Client: The target is the transcriptional regulator MntR: MTLKSSSEMYLETIYILSKSKPFVRSIDVAEYMNYSRPSVSRGIGILKKGNYITVDHNGHITLTDSGLLLAQKIYERHTVLSKVLMILGVDEETATEDACKIEHIISDKSFQALKKHVQDNKAL

The starting binder is a nanobody: QVQLQESGGGLVQPGGSLRLSCAASGFTPSKYNMSWVRQAPGEGREWVSYIMVFDGEIYYARSVKGRFTIARDNVKNTLYLLMDSLKSDDTAVYYCARIDYDSDSGGADIHWGQGTQVTVSS

The predicted pose of the binder on its target:
Amino acid sequence: MTLKSSSEMYLETIYILSKSKPFVRSIDVAEYMNYSRPSVSRGIGILKKGNYITVDHNGHITLTDSGLLLAQKIYERHTVLSKVLMILGVDEETATEDACKIEHIISDKSFQALKKHVQDNKAL
Amino acid sequence: QVQLQESGGGLVQPGGSLRLSCAASGFTPSKYNMSWVRQAPGEGREWVSYIMVFDGEIYYARSVKGRFTIARDNVKNTLYLLMDSLKSDDTAVYYCARIDYDSDSGGADIHWGQGTQVTVSS
Repeated sequence: MTLKSSSEMYLETIYILSKSKPFVRSIDVAEYMNYSRPSVSRGIGILKKGNYITVDHNGHITLTDSGLLLAQKIYERHTVLSKVLMILGVDEETATEDACKIEHIISDKSFQALKKHVQDNKAL
Repeated sequence: QVQLQESGGGLVQPGGSLRLSCAASGFTPSKYNMSWVRQAPGEGREWVSYIMVFDGEIYYARSVKGRFTIARDNVKNTLYLLMDSLKSDDTAVYYCARIDYDSDSGGADIHWGQGTQVTVSS
């Protein structure tokens, strides 16, 4: 079981939704991920206990400092990995789907090498 | 040496506008994740905006969305925060920050500026 990976998926989703919605609730997360409400409720509970989010009395989810920083890190991984795959000739749909799978498991060293490669090519 | 210097703070009336500047030296801001963070006296810090390095993706805290705009000028190596419709709740010290997620410690390394005071008098 990859508890860390599933926590990161919920956190990234909250981050993405917070950019387009005035308020993010667990139902919004469940709809976005197409996950059951009990599964989402457990995932939200883990993030809350870990101090990555807070949930107010109306059920509105807010990212803490550590939650926001981690969500931004994961989102950057997603963006870079998708672009690398598309540069290598993968269609956008497949590249995005595979990036979502890879972003939670890739080591920092490997990711930084990929990021540097993309940044250097842009400079060319 | 990474250096960040904020300016443009001051006293402003509610409903007013300010433009904060963050002059960067020792690095190119367009190649790094950059943020504006504020802290009111006796309060925790609030991350008001981010601009991501790779695709320029932007995040705003709910409290400032629609009123604040983050921007960068790559020629001047300067990050901006354009603040409109200021409220008394916006009174804080505003910090520019560079965020490095690839630190050896496994967490984020944050390079802070010295801050600039914004006061919105009611």

How does it sit?

Consultant: Structures and outcomes here are all computed, with no binding measurements behind them. Numbering runs sequentially along each chain, without an antibody scheme.

The nanobody lies mostly against helices. In CDR2, Phe54 rests on the target's Val80, Lys83 and Val118, Met52 on its Tyr75 and Glu76, and Tyr59 on its Tyr15 and Leu68. CDR1's Asn33 hydrogen-bonds to target Glu76, and CDR3's Tyr101 covers target Leu69, Gln72 and Lys73. The framework joins in, with Trp47 against target Asp65, Leu68 and Leu69. Each trial is compared with the parent, the best design so far.

Client: What does the swap Y101D do?

Consultant: It removes the ring covering target Leu69, Gln72 and Lys73, and is predicted to be severely damaging. No reliable pose emerges, probably because a short, charged aspartate cannot replace that broad surface.

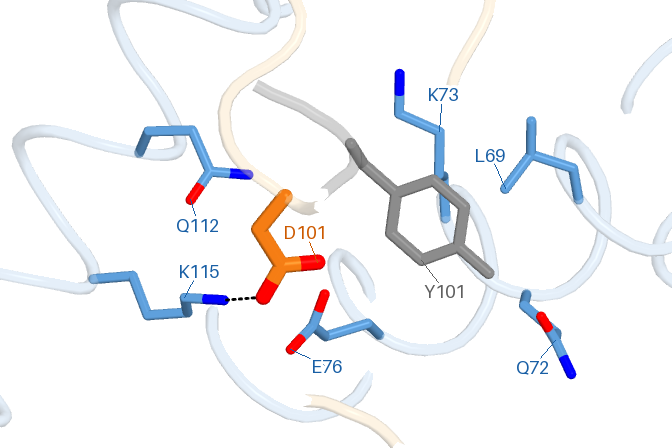
Y101D is shown with the old side chain gray, the new one orange, and target residues including Leu69, Gln72 and Lys73 blue. The close-ups each come from a single predicted structure, whose polar contacts are dashed; the text goes by what most predictions agree on, which may be fewer bonds.

Client: What about D55S, Y101R and D102T together?

Consultant: Besides Tyr101's contacts, binder Asp55 touches target Thr79, and Asp102 touches target Gln112. The trio is predicted to be strongly deleterious, leaving the binder's placement uncertain. Losing the tyrosine may be enough, though no swap is isolated.

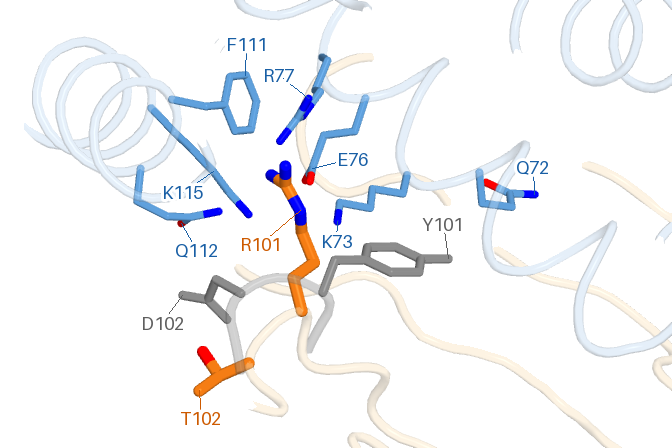
Y101R and D102T are laid onto the parent's pose near target Gln72, Lys73 and Gln112.

Client: And N33H, Y50L and Y59M?

Consultant: Binder Asn33 bonds to target Glu76, Tyr50 lies on target Gln72, and Tyr59 on target Tyr15 and Leu68. This trial is predicted to be very damaging, with no dependable pose. A polar contact and two rings change at once, so blame cannot be divided.

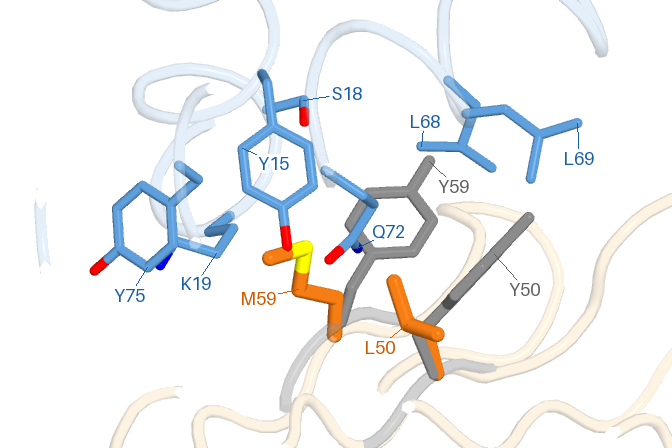
Y59M and Y50L are laid onto the parent's pose beside target Tyr15, Leu68 and Gln72.

Client: How does F54S fare?

Consultant: The binder's phenylalanine sits against target Val80, Lys83 and Val118. Serine is predicted to be highly deleterious, and the complex cannot be modelled with confidence. A small hydroxyl side chain presumably leaves this largely greasy patch uncovered.

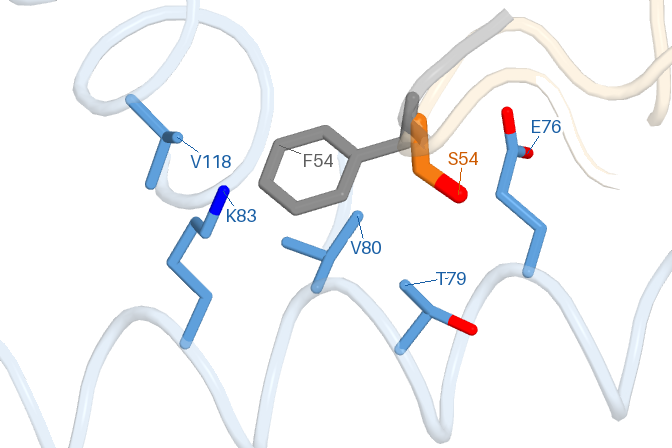
F54S is laid onto the parent's pose by target Val80, Lys83 and Val118.

Client: And its neighbor, V53S?

Consultant: Binder Val53 only grazes target Glu76. The swap is predicted to be strongly advantageous, and this variant becomes the parent. Ser53 hydrogen-bonds to target Glu76 and Lys115, so a hydroxyl seems to suit charged neighbors that valine cannot bond with. Elsewhere, binder Lys31 gains a salt bridge to target Asp120 and Met52 reaches target Thr79, while Tyr101 leaves target Gln72.

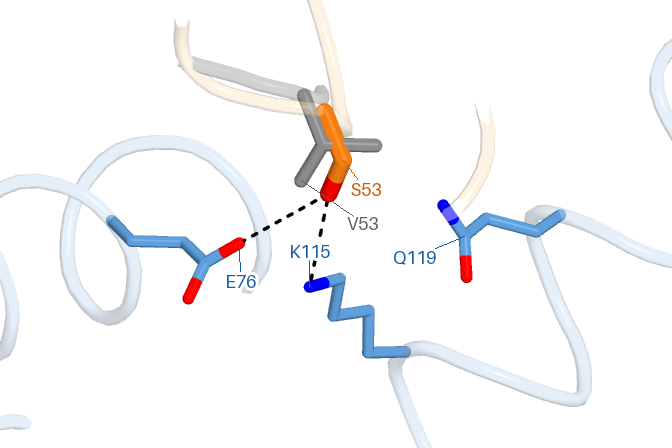
V53S is shown with target Glu76, Lys115 and Gln119.

Client: What comes of S53V, I99L and I110W?

Consultant: Ser53 makes those two hydrogen bonds, while binder Ile99 rests on target Leu69 and Ile110 just brushes it. The combination is predicted to be severely damaging, without a trustworthy pose. Losing the hydroxyl probably hurts, but the starting design docks with valine, so the CDR3 swaps likely contribute.

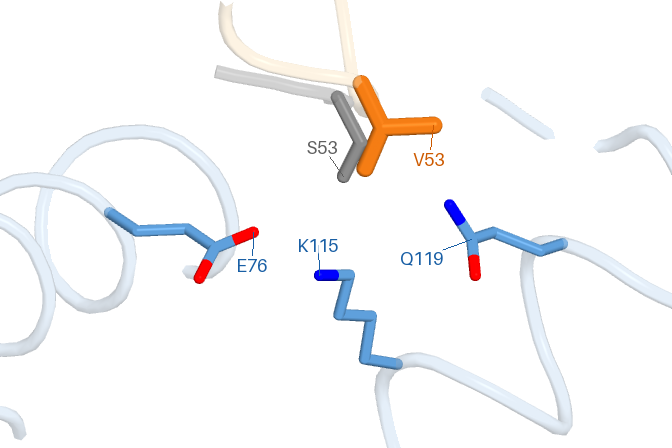
S53V is shown with target Glu76, Lys115 and Gln119.

Client: What happens with Y59R?

Consultant: Binder Tyr59 lies across target Tyr15 and Leu68. Arginine is predicted to be strongly deleterious. It keeps touching Tyr15 and adds a hydrogen bond to target Ser18, but loses Leu68. The ring's nonpolar packing appears to be worth more than the new bond.

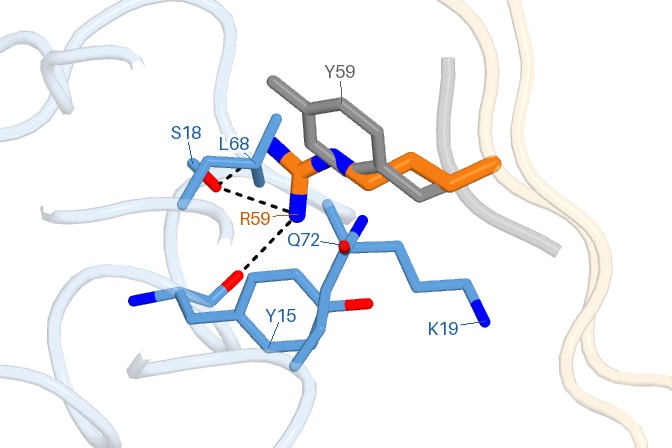
Y59R appears beside target Tyr15, Ser18 and Leu68.

Client: And Y101S?

Consultant: In this parent, Tyr101 presses on target Leu69 and Lys73 and hydrogen-bonds to Leu69's backbone. The swap is predicted to be very damaging, and no clear pose results. Serine keeps a hydroxyl but probably lacks the necessary reach and surface.

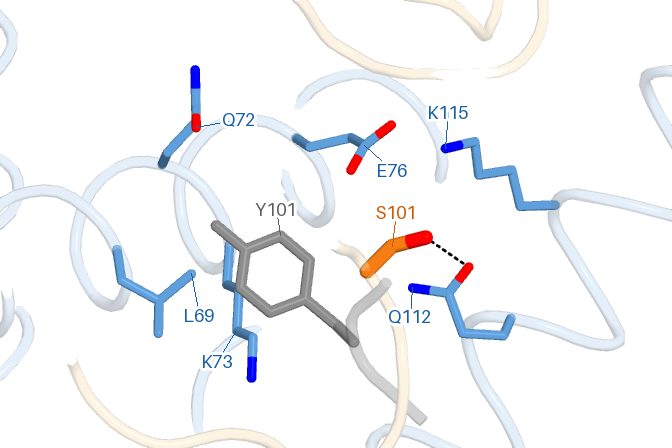
Y101S appears with target Leu69, Gln72 and Lys73.

Client: Suppose Y101S comes with D104E and I110W?

Consultant: Tyr101 sits as before, while binder Asp104 skims target Asp108 and Lys109, and Ile110 skims target Leu69. Together the swaps are predicted to be highly deleterious, with placement unresolved. Y101S does that alone, so this says little about its companions except that they offer no rescue.

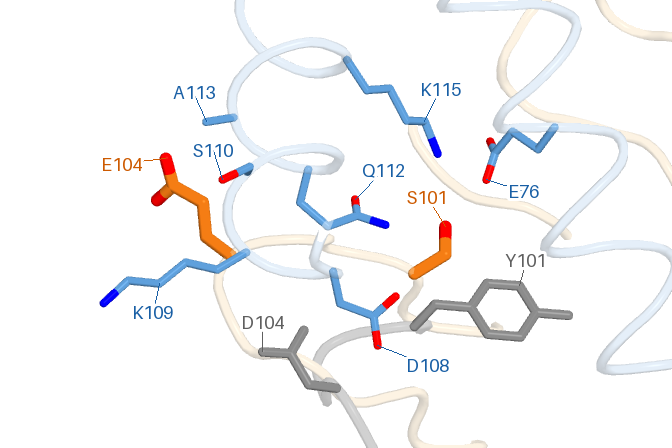
Y101S and D104E are laid onto the parent's pose near target Asp108, Lys109 and Gln112.

Client: How about F54M, Y101E and G106M?

Consultant: Binder Phe54 covers target Thr79, Val80, Lys83 and Val118, Tyr101 holds target Leu69 and Lys73, and Gly106 grazes target Lys73 and Asp108. The set is predicted to be severely damaging and yields no credible pose. Removing both rings is a plausible cause, though their shares are unknown.

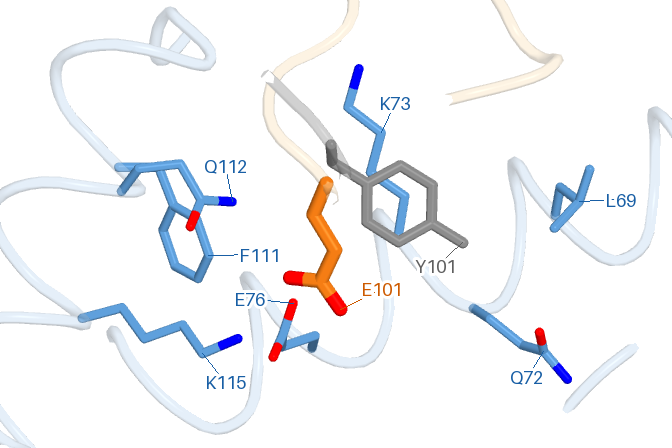
Y101E is laid onto the parent's pose by target Leu69, Lys73 and Glu76.

Client: What of P29L, E57D and D102A?

Consultant: Binder Pro29 has no lasting contact, and Asp102 now only brushes target Asp108. Binder Glu57 forms a salt bridge with target Lys19, leans on it and target Tyr75, and hydrogen-bonds to target Tyr15. This trial is predicted to be beneficial, and all three swaps enter the parent.

Asp57 keeps the salt bridge and Tyr75 contact without the Tyr15 bond. Ala102 still brushes Asp108, Leu29 stays out of steady contact, and binder Tyr101 stops packing against target Leu69. These contacts do not explain the gain, and no single swap can be credited.

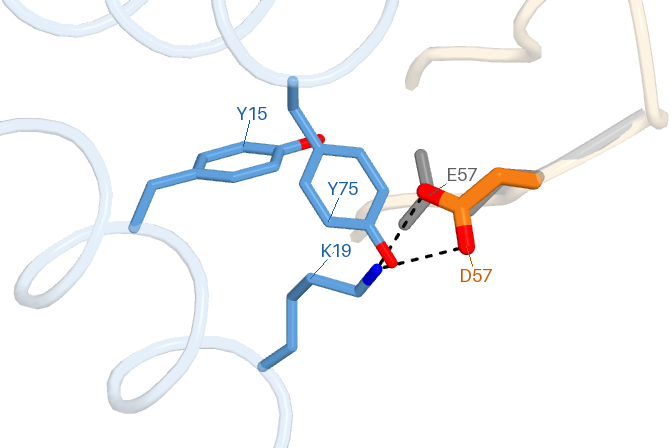
E57D is shown with target Tyr15, Lys19 and Tyr75.

Client: How does Y101S behave in this parent?

Consultant: Here Tyr101 hydrogen-bonds to the backbones of target Leu69 and Lys73 and rests on Lys73. Serine is predicted to be strongly deleterious. It bonds to target Gln112 instead, and binder Phe54 gains target Lys115 and Gln119, but Ser53 loses its bond to target Glu76. The rearrangement apparently cannot make up for the tyrosine.

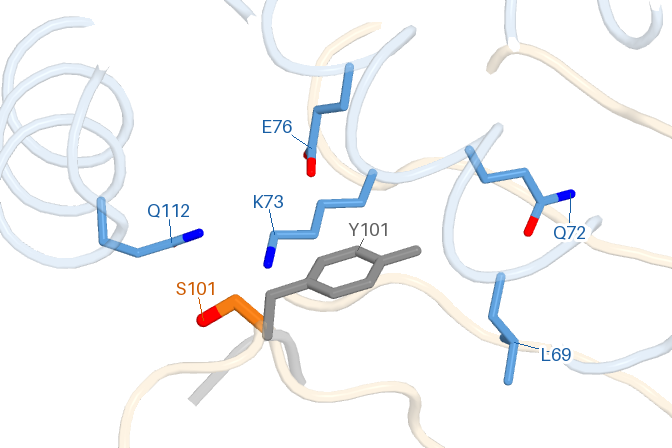
Y101S is shown with target Leu69, Lys73 and Gln112.

Client: And S103T?

Consultant: Binder Ser103 lightly touches target Asp108 and Lys109. Threonine is predicted to be neutral, so the parent stays. It settles against Lys109, but that extra contact at the rim seems to add little.

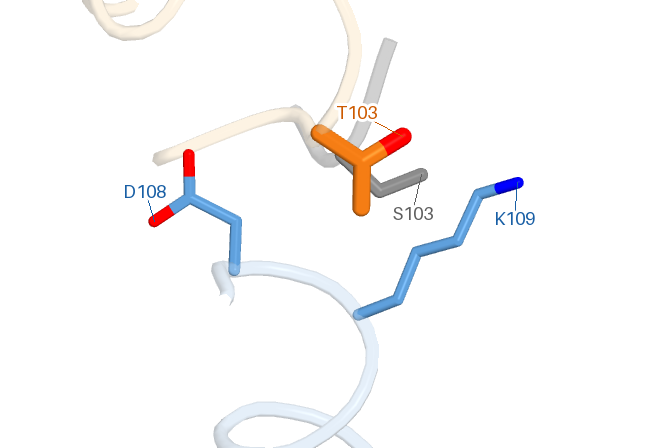
S103T appears beside target Asp108 and Lys109.

Client: What does D57K do?

Consultant: Binder Asp57 pairs with target Lys19 and leans on target Tyr75. Reversing its charge is predicted to be very damaging. The salt bridge disappears and Tyr75 is hardly touched, plausibly because the two lysines repel. Binder Arg45 gains a salt bridge to target Asp65, while Ser53 loses its bond to target Glu76.

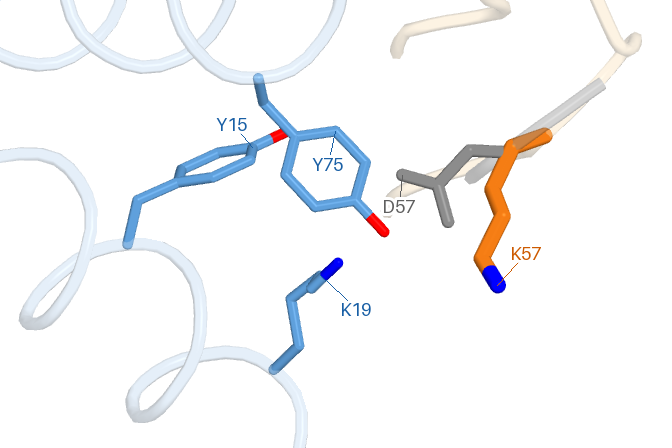
D57K appears with target Tyr15, Lys19 and Tyr75.

Client: And N33D?

Consultant: Binder Asn33 hydrogen-bonds to target Glu76. Aspartate is predicted to be highly deleterious, leaving no reliable pose. Though similar in shape, it replaces a hydrogen-bond donor with a negative charge, which Glu76 probably repels.

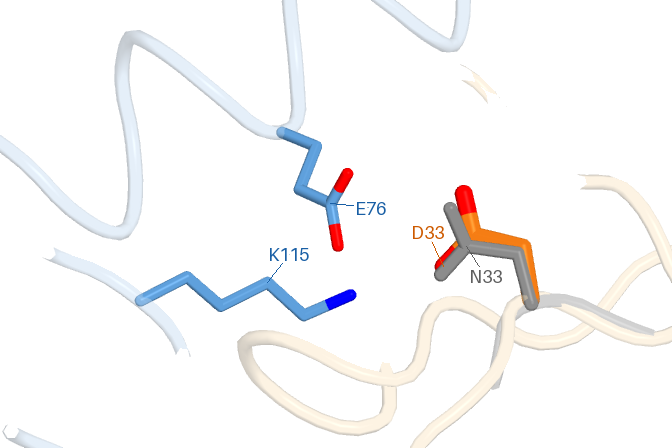
N33D is laid onto the parent's pose near target Glu76 and Lys115.

Client: What about D104E alone?

Consultant: Binder Asp104 makes only glancing contact with target Lys109. The swap is predicted to be tolerated, with no real change, and is not carried forward. Glutamate touches just as lightly, suggesting that length matters little here.

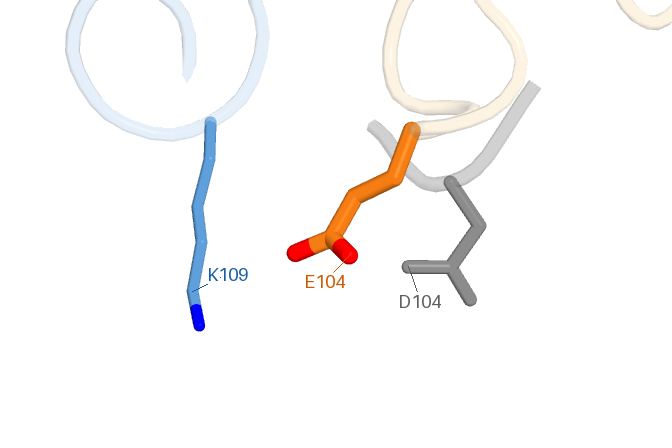
D104E is shown beside target Lys109.

Client: And K31S, D57I and Y59L?

Consultant: Binder Lys31 touches target Gln119 and pairs with target Asp120. Asp57 engages target Lys19 and Tyr75, and Tyr59 covers target Tyr15 and Leu68. These swaps are predicted to be severely damaging, with no convincing pose. Removing two salt bridges and a ring is the likely reason, but the effects cannot be separated.

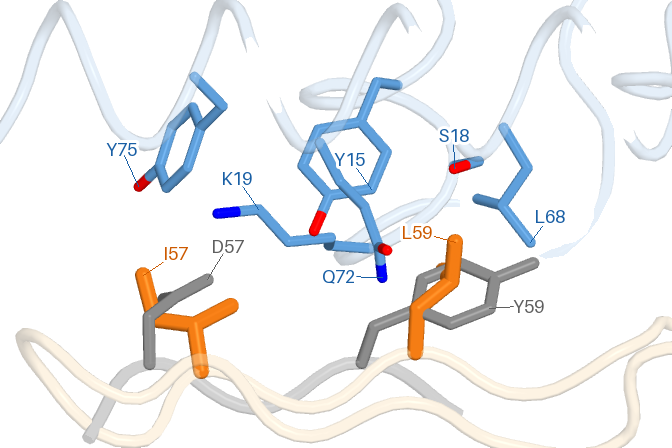
Y59L and D57I appear with target Tyr15, Lys19, Leu68 and Tyr75.

Client: Which variant ranks highest overall?

Consultant: The one carrying P29L, V53S, E57D and D102A: QVQLQESGGGLVQPGGSLRLSCAASGFTLSKYNMSWVRQAPGEGREWVSYIMSFDGDIYYARSVKGRFTIARDNVKNTLYLLMDSLKSDDTAVYYCARIDYASDSGGADIHWGQGTQVTVSS

It is predicted to be far better than the start, with moderate confidence in its modelled interface.

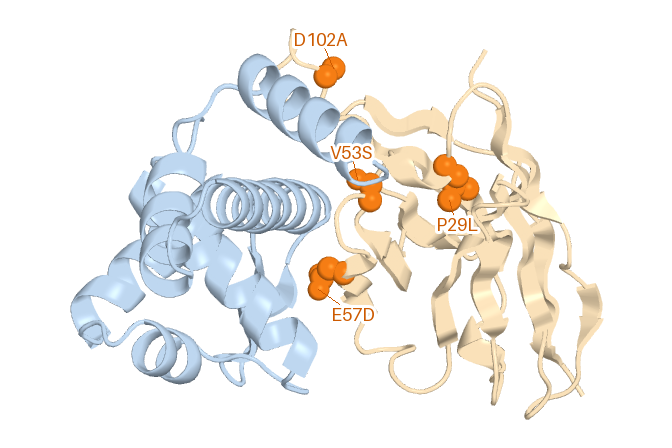
The whole final complex shows the target pale blue, the binder pale orange, and side chains differing from the start as orange spheres.

Client: So what does this target want from a binder?

Consultant: The predictions favor three aromatic anchors: Phe54 on the patch around target Val80 and Val118, Tyr59 across target Tyr15 and Leu68, and Tyr101 reaching target Lys73 and the nearby backbone. They favor uncharged hydrogen-bond donors, Asn33 and Ser53, facing target Glu76, and an acid at binder position 57 facing target Lys19. Binder positions 103 and 104 accept conservative swaps without gain.

They argue against small or charged replacements for the rings, valine at 53, a negative charge at 33 and a positive charge at 57.